The binder covers a largely helical surface of ScpB, a subunit of the SMC-Scp complex from Bacteroidota, along with neighbouring loops that mix greasy and charged side chains.

Target sequence: MDFLSNHIEALIFCAPNPITERELQDCLIEMFDAEVPNADIMAGLEAIKKKFETEAFSMELIKSGGGYQFLTKPAYQASISILLKQQSKKRLSNSALETLSIIAYKQPITKSEAEHIRGVNCDYAIQKLLEKELIEIKGKSEGVGRPLLYGTSHQFMDHFGINDLKELPTPKDFGTEENTIGEQQE

Starting 66-residue minibinder: QQFALELLRAFYDNDDDDDDDDEILRRIKRNPRLRALFNHFKRRYGGTDEQILVLLFFAAFFFRIQ

Computed backbone of the complex, before any changes:
Amino acid sequence: MDFLSNHIEALIFCAPNPITERELQDCLIEMFDAEVPNADIMAGLEAIKKKFETEAFSMELIKSGGGYQFLTKPAYQASISILLKQQSKKRLSNSALETLSIIAYKQPITKSEAEHIRGVNCDYAIQKLLEKELIEIKGKSEGVGRPLLYGTSHQFMDHFGINDLKELPTPKDFGTEENTIGEQQE
Amino acid sequence: QQFALELLRAFYDNDDDDDDDDEILRRIKRNPRLRALFNHFKRRYGGTDEQILVLLFFAAFFFRIQ
């Protein structure tokens, strides 16, 4: 086909969201400084759809909600699902885990108190933990400014497979006695 | 104490902060003392390997900052 359809293809690929026929038309009218009839837009879209139906391509042109976008073909869902599960299973950053540990053991705690213990700013870590619903606001401190108090959520317990905060590990869990019958030990 | 620091090193072994759980588990299981601790936590908490890794991290980190 002609270079008009290639421009349409590039615009669809580049657009961050599904792009409408009108958005395509408006862009191309401005670029060509000339009338671009809707029929020409539709002919280009049909040519692109037909092109990507072949086995040569892993993507296809889809119309959804009035807009056009490229999506991967169903034949490739197995590898894509593995990648996406890996991304969704990606563990929290070590920085976020450090902050979460402090909150879990010291709750209820303010941001400033957690920052004091951790020695660095906790804004980003707390934001991330709130987004993942691993911590929640438990109330406000009685101090000046009444800063927020944070604690672990119910989802925190479910996520880590514990039923009570008392189940959190203590330093003694690192082998306070390897293989000796315990006398009284403190 | 020094054992807790050795455990934490498995979580921080390279510059990439987003190592996957399989690589961290590999580091832990290669060290007989760390493997024994992992198995102890696994028996005590009964969760997935991922859940045990987080619990190990929590305990090791909290112990270090005390």

All structures and binding effects here are computed and would need confirming by experiment. Swaps always refer to the binder, and each variant is built on, and compared with, the best design so far.

## F61Y

Binder F61, in helix 4, rests against target E98 and I102. Can you tell me how binding shifts, if at all, with F61Y?

Predicted binding doesn't shift, and the swap is dropped. Tyrosine touches the same residues, so its hydroxyl seems to add little.

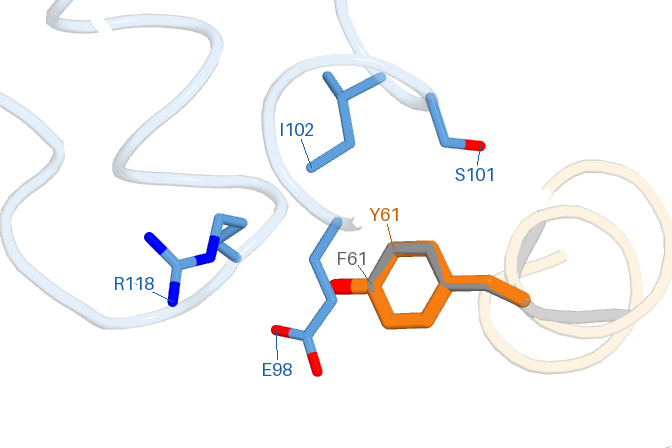
F61Y beside target E98, S101 and I102, with the old side chain gray, the new one orange and target residues blue. Dashes in these pictures mark polar contacts in a single prediction; the text goes by what most predictions agree on, which may be fewer bonds.

## F63I

Binder F63, also in helix 4, lies on target P171 and F174. Would F63I hurt how the binder sticks?

No, it should help, and it is carried forward. Isoleucine keeps both partners; a smaller, branched side chain may fit this greasy spot more comfortably.

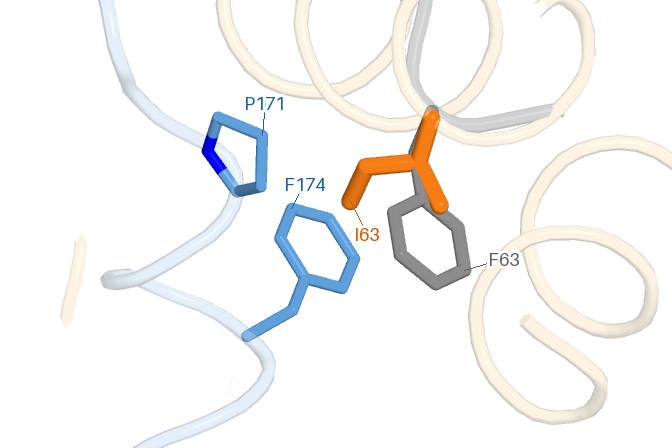
F63I with target P171 and F174.

## D19F, F62A and I65V

Binder D19 in helix 2 grazes target R91, while F62 and I65 in helix 4 meet target Y105 and I117. What happens with D19F, F62A and I65V?

Binding probably deteriorates. F19 reaches target L97 and the smaller residues keep their partners, but binder D21 loses its salt bridge to R91. That loss or thinner packing could be responsible.

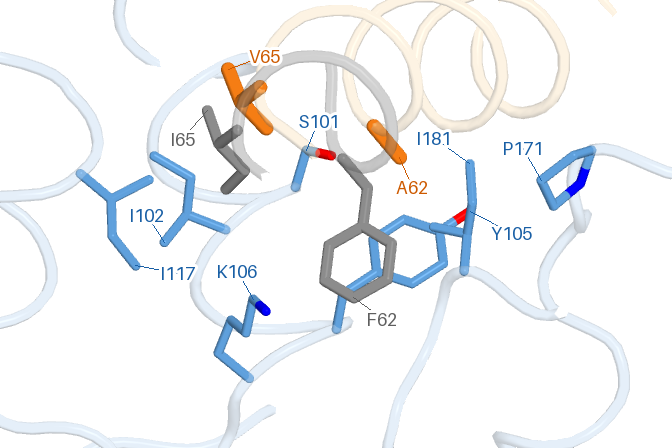
F62A and I65V near target Y105 and I117.

## V54L, L56Y and F61R

In helix 4, binder V54 contacts target F160, L56 brushes F174, and F61 meets E98 and I102. Is binding lower or higher after V54L, L56Y and F61R?

Far lower, by prediction, with no reliable bound structure. Crowding from larger side chains or loss of the ring at 61 might explain it, but the swaps cannot be separated.

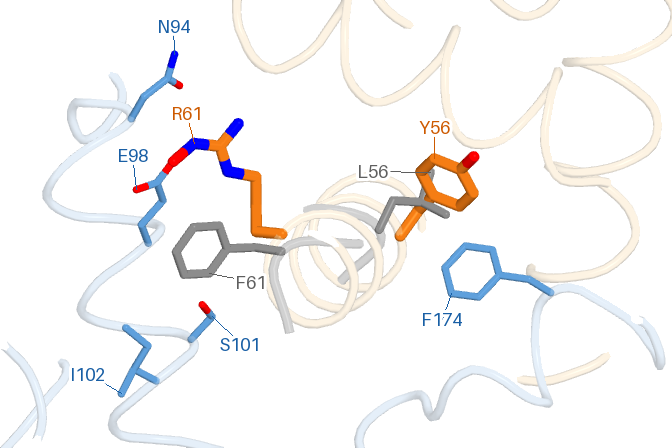
F61R and L56Y near target E98, I102 and F174.

## Y45R

Binder Y45 in helix 3 leans on target E167 and P169 and hydrogen-bonds to the E167 backbone. How does Y45R shift binding?

The prediction shifts downward. Arginine keeps these contacts, so they don't explain the drop; perhaps a rigid ring suits the proline better than a flexible, charged chain.

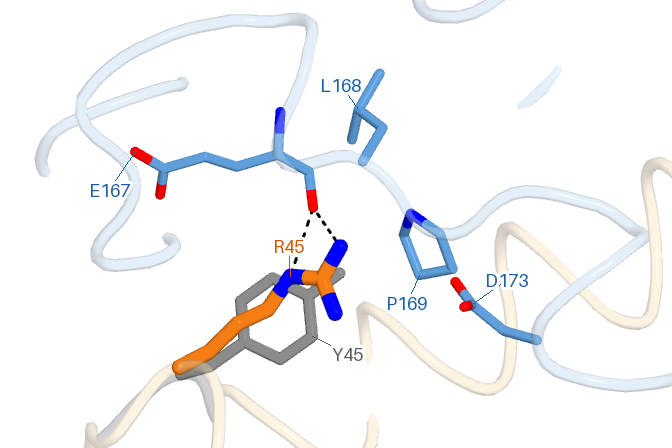
Y45R beside target E167, P169 and D173.

## F58Y

Binder F58 in helix 4 nestles among target L100, S101, Y105, F156 and F160. Would F58Y weaken the hold?

No, likely no real effect, and it is not kept. Tyrosine retains S101 and F160 but trades the others for L168 and P169, suggesting that the ring repositions to accommodate its hydroxyl.

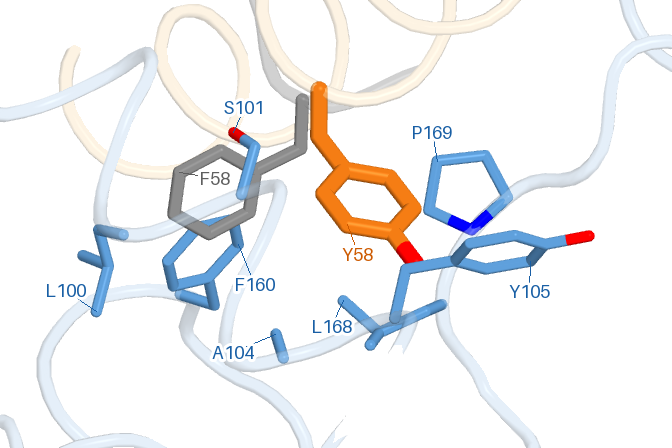
F58Y among target L100, S101, F160, L168 and P169.

## H40R and F62H

Binder H40 in helix 3 has no lasting target contact, and F62 rests on target Y105. What happens when the binder carries H40R and F62H?

Binding probably improves, and both swaps stay. R40 hydrogen-bonds to the target's D173 backbone, while H62 keeps a ring against Y105. Arginine's reach is a plausible reason, though neither swap is tested alone.

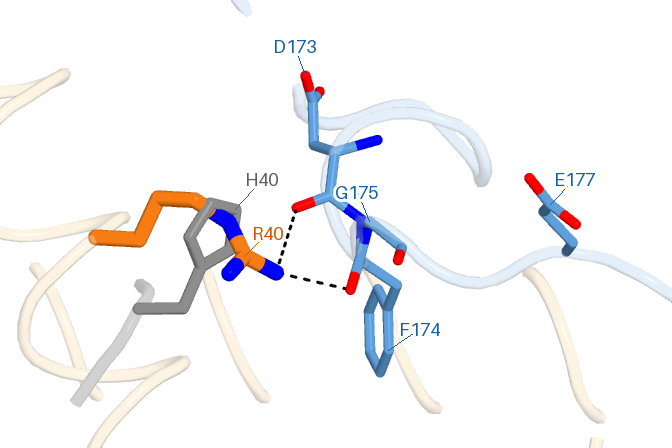
H40R beside target D173, F174 and G175.

## F58L, A59L and F61Y

Binder F58 occupies the pocket around target L100 and F156, A59 touches P169 and F174, and F61 meets E98 and I102. Is binding lower or higher after F58L, A59L and F61Y?

Higher, in the model, and all three carry forward. L58 stays in the pocket and makes a backbone hydrogen bond to target S101, L59 adds T170 and P171, and Y61 adds S101. F61Y was neutral alone, hinting at the leucines or the combination.

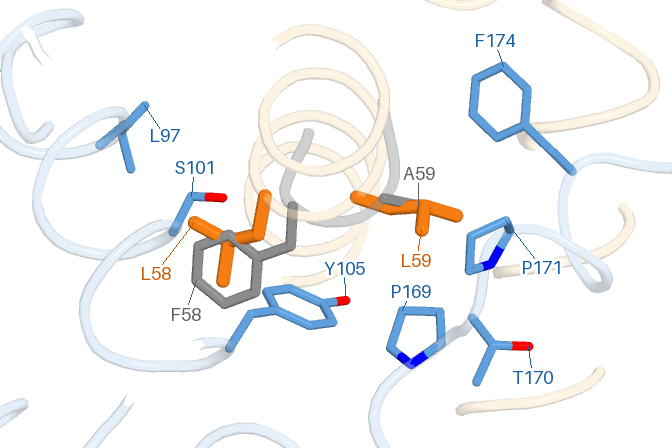
F58L and A59L near target S101, P169, P171 and F174.

## A4G and F11D

In helix 1, binder A4 touches target F174, and F11 makes a backbone hydrogen bond with N94. Does binding shift with A4G and F11D?

It is predicted to shift sharply downward. D11 gains a salt bridge to target R91, but G4 hardly reaches F174, and binder Y12 and F57 stop packing against N94. Both new residues favor helices less and may unsettle helix 1.

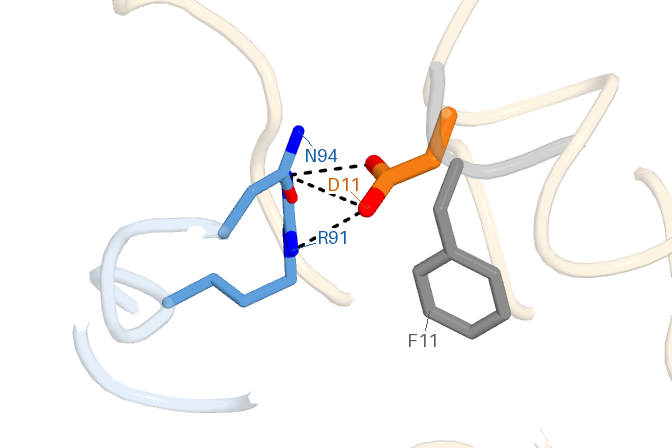
F11D with target R91 and N94.

## D15P and E50R

Neither binder D15, in a loop, nor E50, in helix 4, touches the target consistently. Would D15P and E50R hurt?

No real effect is expected, and the pair is set aside. P15 stays out of contact, and R50's hydrogen bond to the target's K89 backbone may be too peripheral to matter.

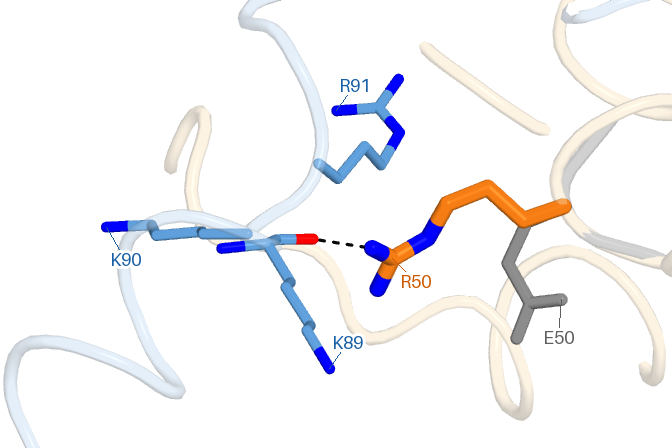
E50R near target K89, K90 and R91.

## Q51K, L59G and Y61F

In helix 4, binder Q51 contacts target H159 and F160 and hydrogen-bonds to the H159 backbone. L59 covers P169 through P171 and F174, while Y61 meets E98, S101 and I102. What happens with Q51K, L59G and Y61F?

Binding probably deteriorates severely, and no dependable complex emerges. Phenylalanine served at 61 before, so the new charge at 51, or its combination with glycine at 59, is more suspect.

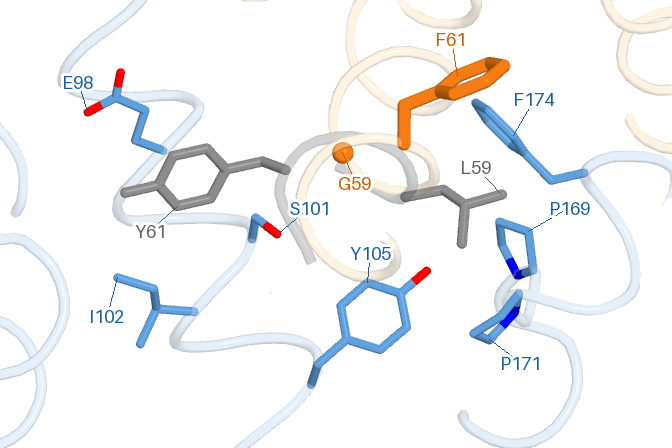
L59G and Y61F, laid onto the earlier design's pose, near target E98, I102, P169 and F174.

## D21E, H62F and Q66W

Binder D21 in helix 2 forms a salt bridge with target R91, H62 contacts S101 and Y105, and terminal Q66 has no regular partner. Is binding lower or higher after D21E, H62F and Q66W?

Much lower, as computed. W66 reaches target K106 and F62 keeps Y105, but the backbone hydrogen bond to S101 disappears and E21 loses R91. The broken salt bridge may matter, since equal charge does not ensure equal geometry.

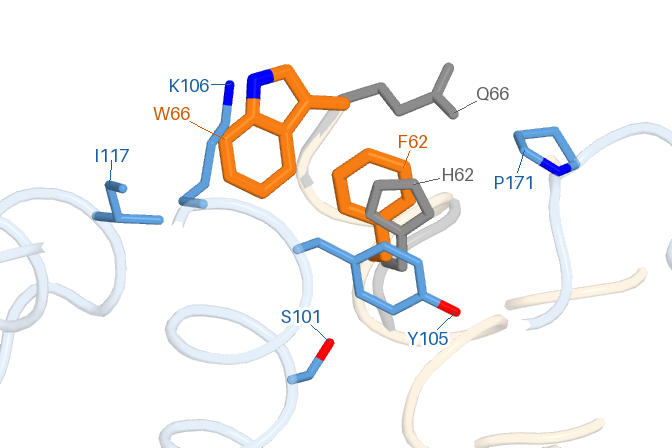
H62F and Q66W near target S101, Y105 and K106.

## L7I, D16E and L59G

Binder L7 in helix 1 touches target F174, loop residue D16 skims N94, and L59 lies across P169, P171 and F174. How does binding shift with L7I, D16E and L59G?

The estimate shifts upward, and all three are kept. Their own contacts don't explain it, as I7 and G59 only graze the target and E16 has no stable partner. Binder F41 and L56 now reach F174, so the interface may settle differently. Glycine at 59 is evidently tolerated here, which points toward Q51K in the earlier collapse.

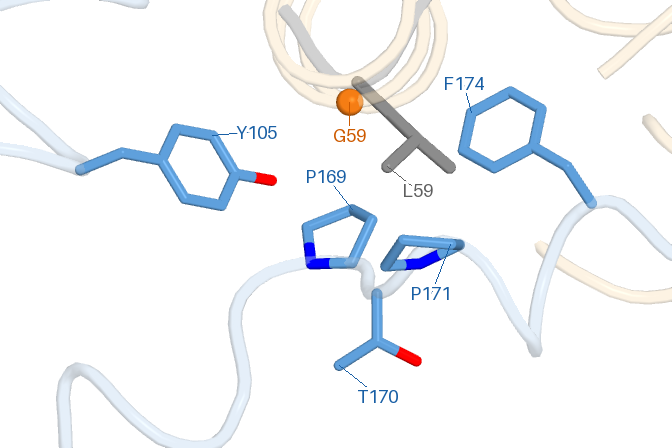
L59G near target P169, P171 and F174.

## Y12L, R43K and H62T

Binder Y12 in helix 1 rests on target N94 and hydrogen-bonds to E98. R43 in helix 3 makes no lasting contact, and H62 meets Y105. Would Y12L, R43K and H62T hurt?

Yes, they are predicted to. L12 keeps N94 but cannot hydrogen-bond to E98, a likely cost. K43 stays uninvolved, T62 meets Y105 without a ring, and binder R40 loses a hydrogen bond to the G175 backbone.

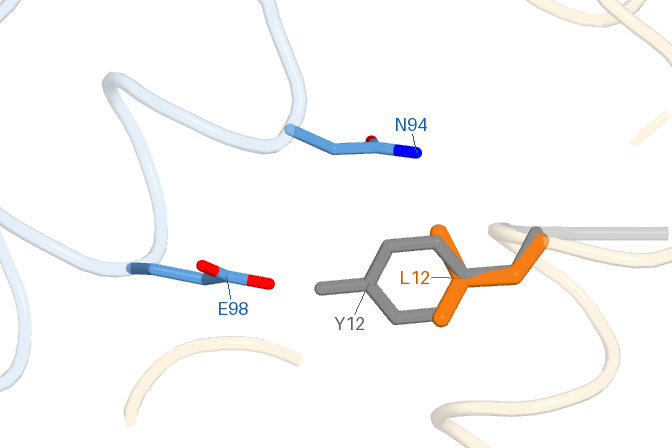
Y12L with target N94 and E98.

## F3V, D20A and E50R

Binder F3 in helix 1 touches target T176, D20 in helix 2 brushes R91, and E50 has no consistent partner. What happens with F3V, D20A and E50R?

Binding probably improves, and the three are retained. V3 and R50 only skim target F174 and K89, but A20 settles against R91 and binder E16 now hydrogen-bonds to N94. Removing one charge may let this acidic stretch sit better, though no swap is isolated.

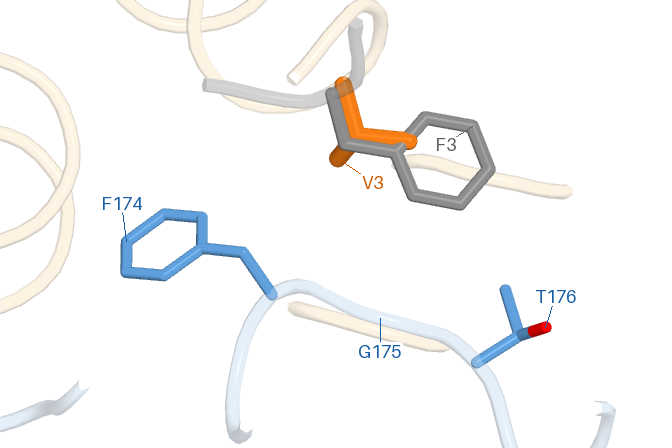
F3V near target F174, G175 and T176.

## D21G, Q51N and L55A

Binder D21 pairs with target R91, Q51 contacts H159 and F160, and L55 in helix 4 spans F160 and P169. Is binding lower or higher after D21G, Q51N and L55A?

Lower, by prediction. G21 gives up the salt bridge, N51 gains a hydrogen bond to H159 but loses F160, and A55 no longer reaches P169. The shorter side chains probably sacrifice more than they gain.

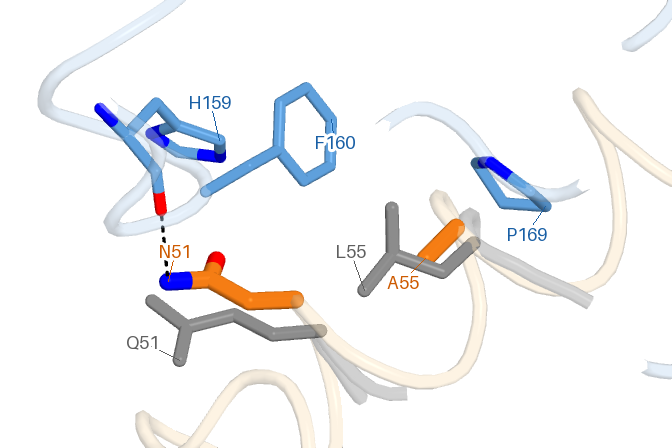
Q51N and L55A with target H159, F160 and P169.

## What the target asks of a binder

The best design overall is the one completed by F3V, D20A and E50R, with a confidently modelled interface and far better predicted binding than the start.

Final sequence: QQVALEILRAFYDNDEDDDADDEILRRIKRNPRLRALFNRFKRRYGGTDRQILVLLFLGAYHIRIQ

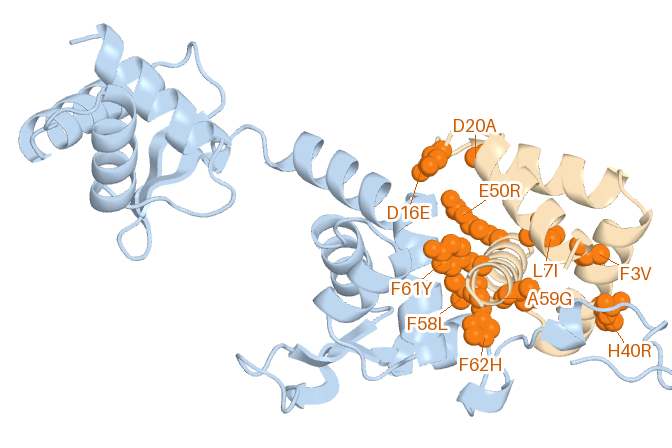
The final complex, with the target pale blue, the binder pale orange and side chains that differ from the start as orange spheres.

The predictions favor a greasy helix 4 face: binder V54, L55, F57 and L58 over target L97, L100, F156 and F160, and isoleucine at 63 against P171 and F174. They favor rings at binder 45, 61 and 62, facing target P169, I102 and Y105 respectively. Bulk at 59 appears optional.

Around that core, they favor precisely placed polar groups: binder Y12 to target E98, E16 to N94, D21 to R91, Q51 to H159, and R40 and R44 to D173.

They argue against arginine at 45 and, less certainly because those swaps come in groups, against changing D21, removing the ring at 12 or 62, and putting charge at 11, 51 or 61. A new salt bridge or hydrogen bond alone does not ensure better predicted binding.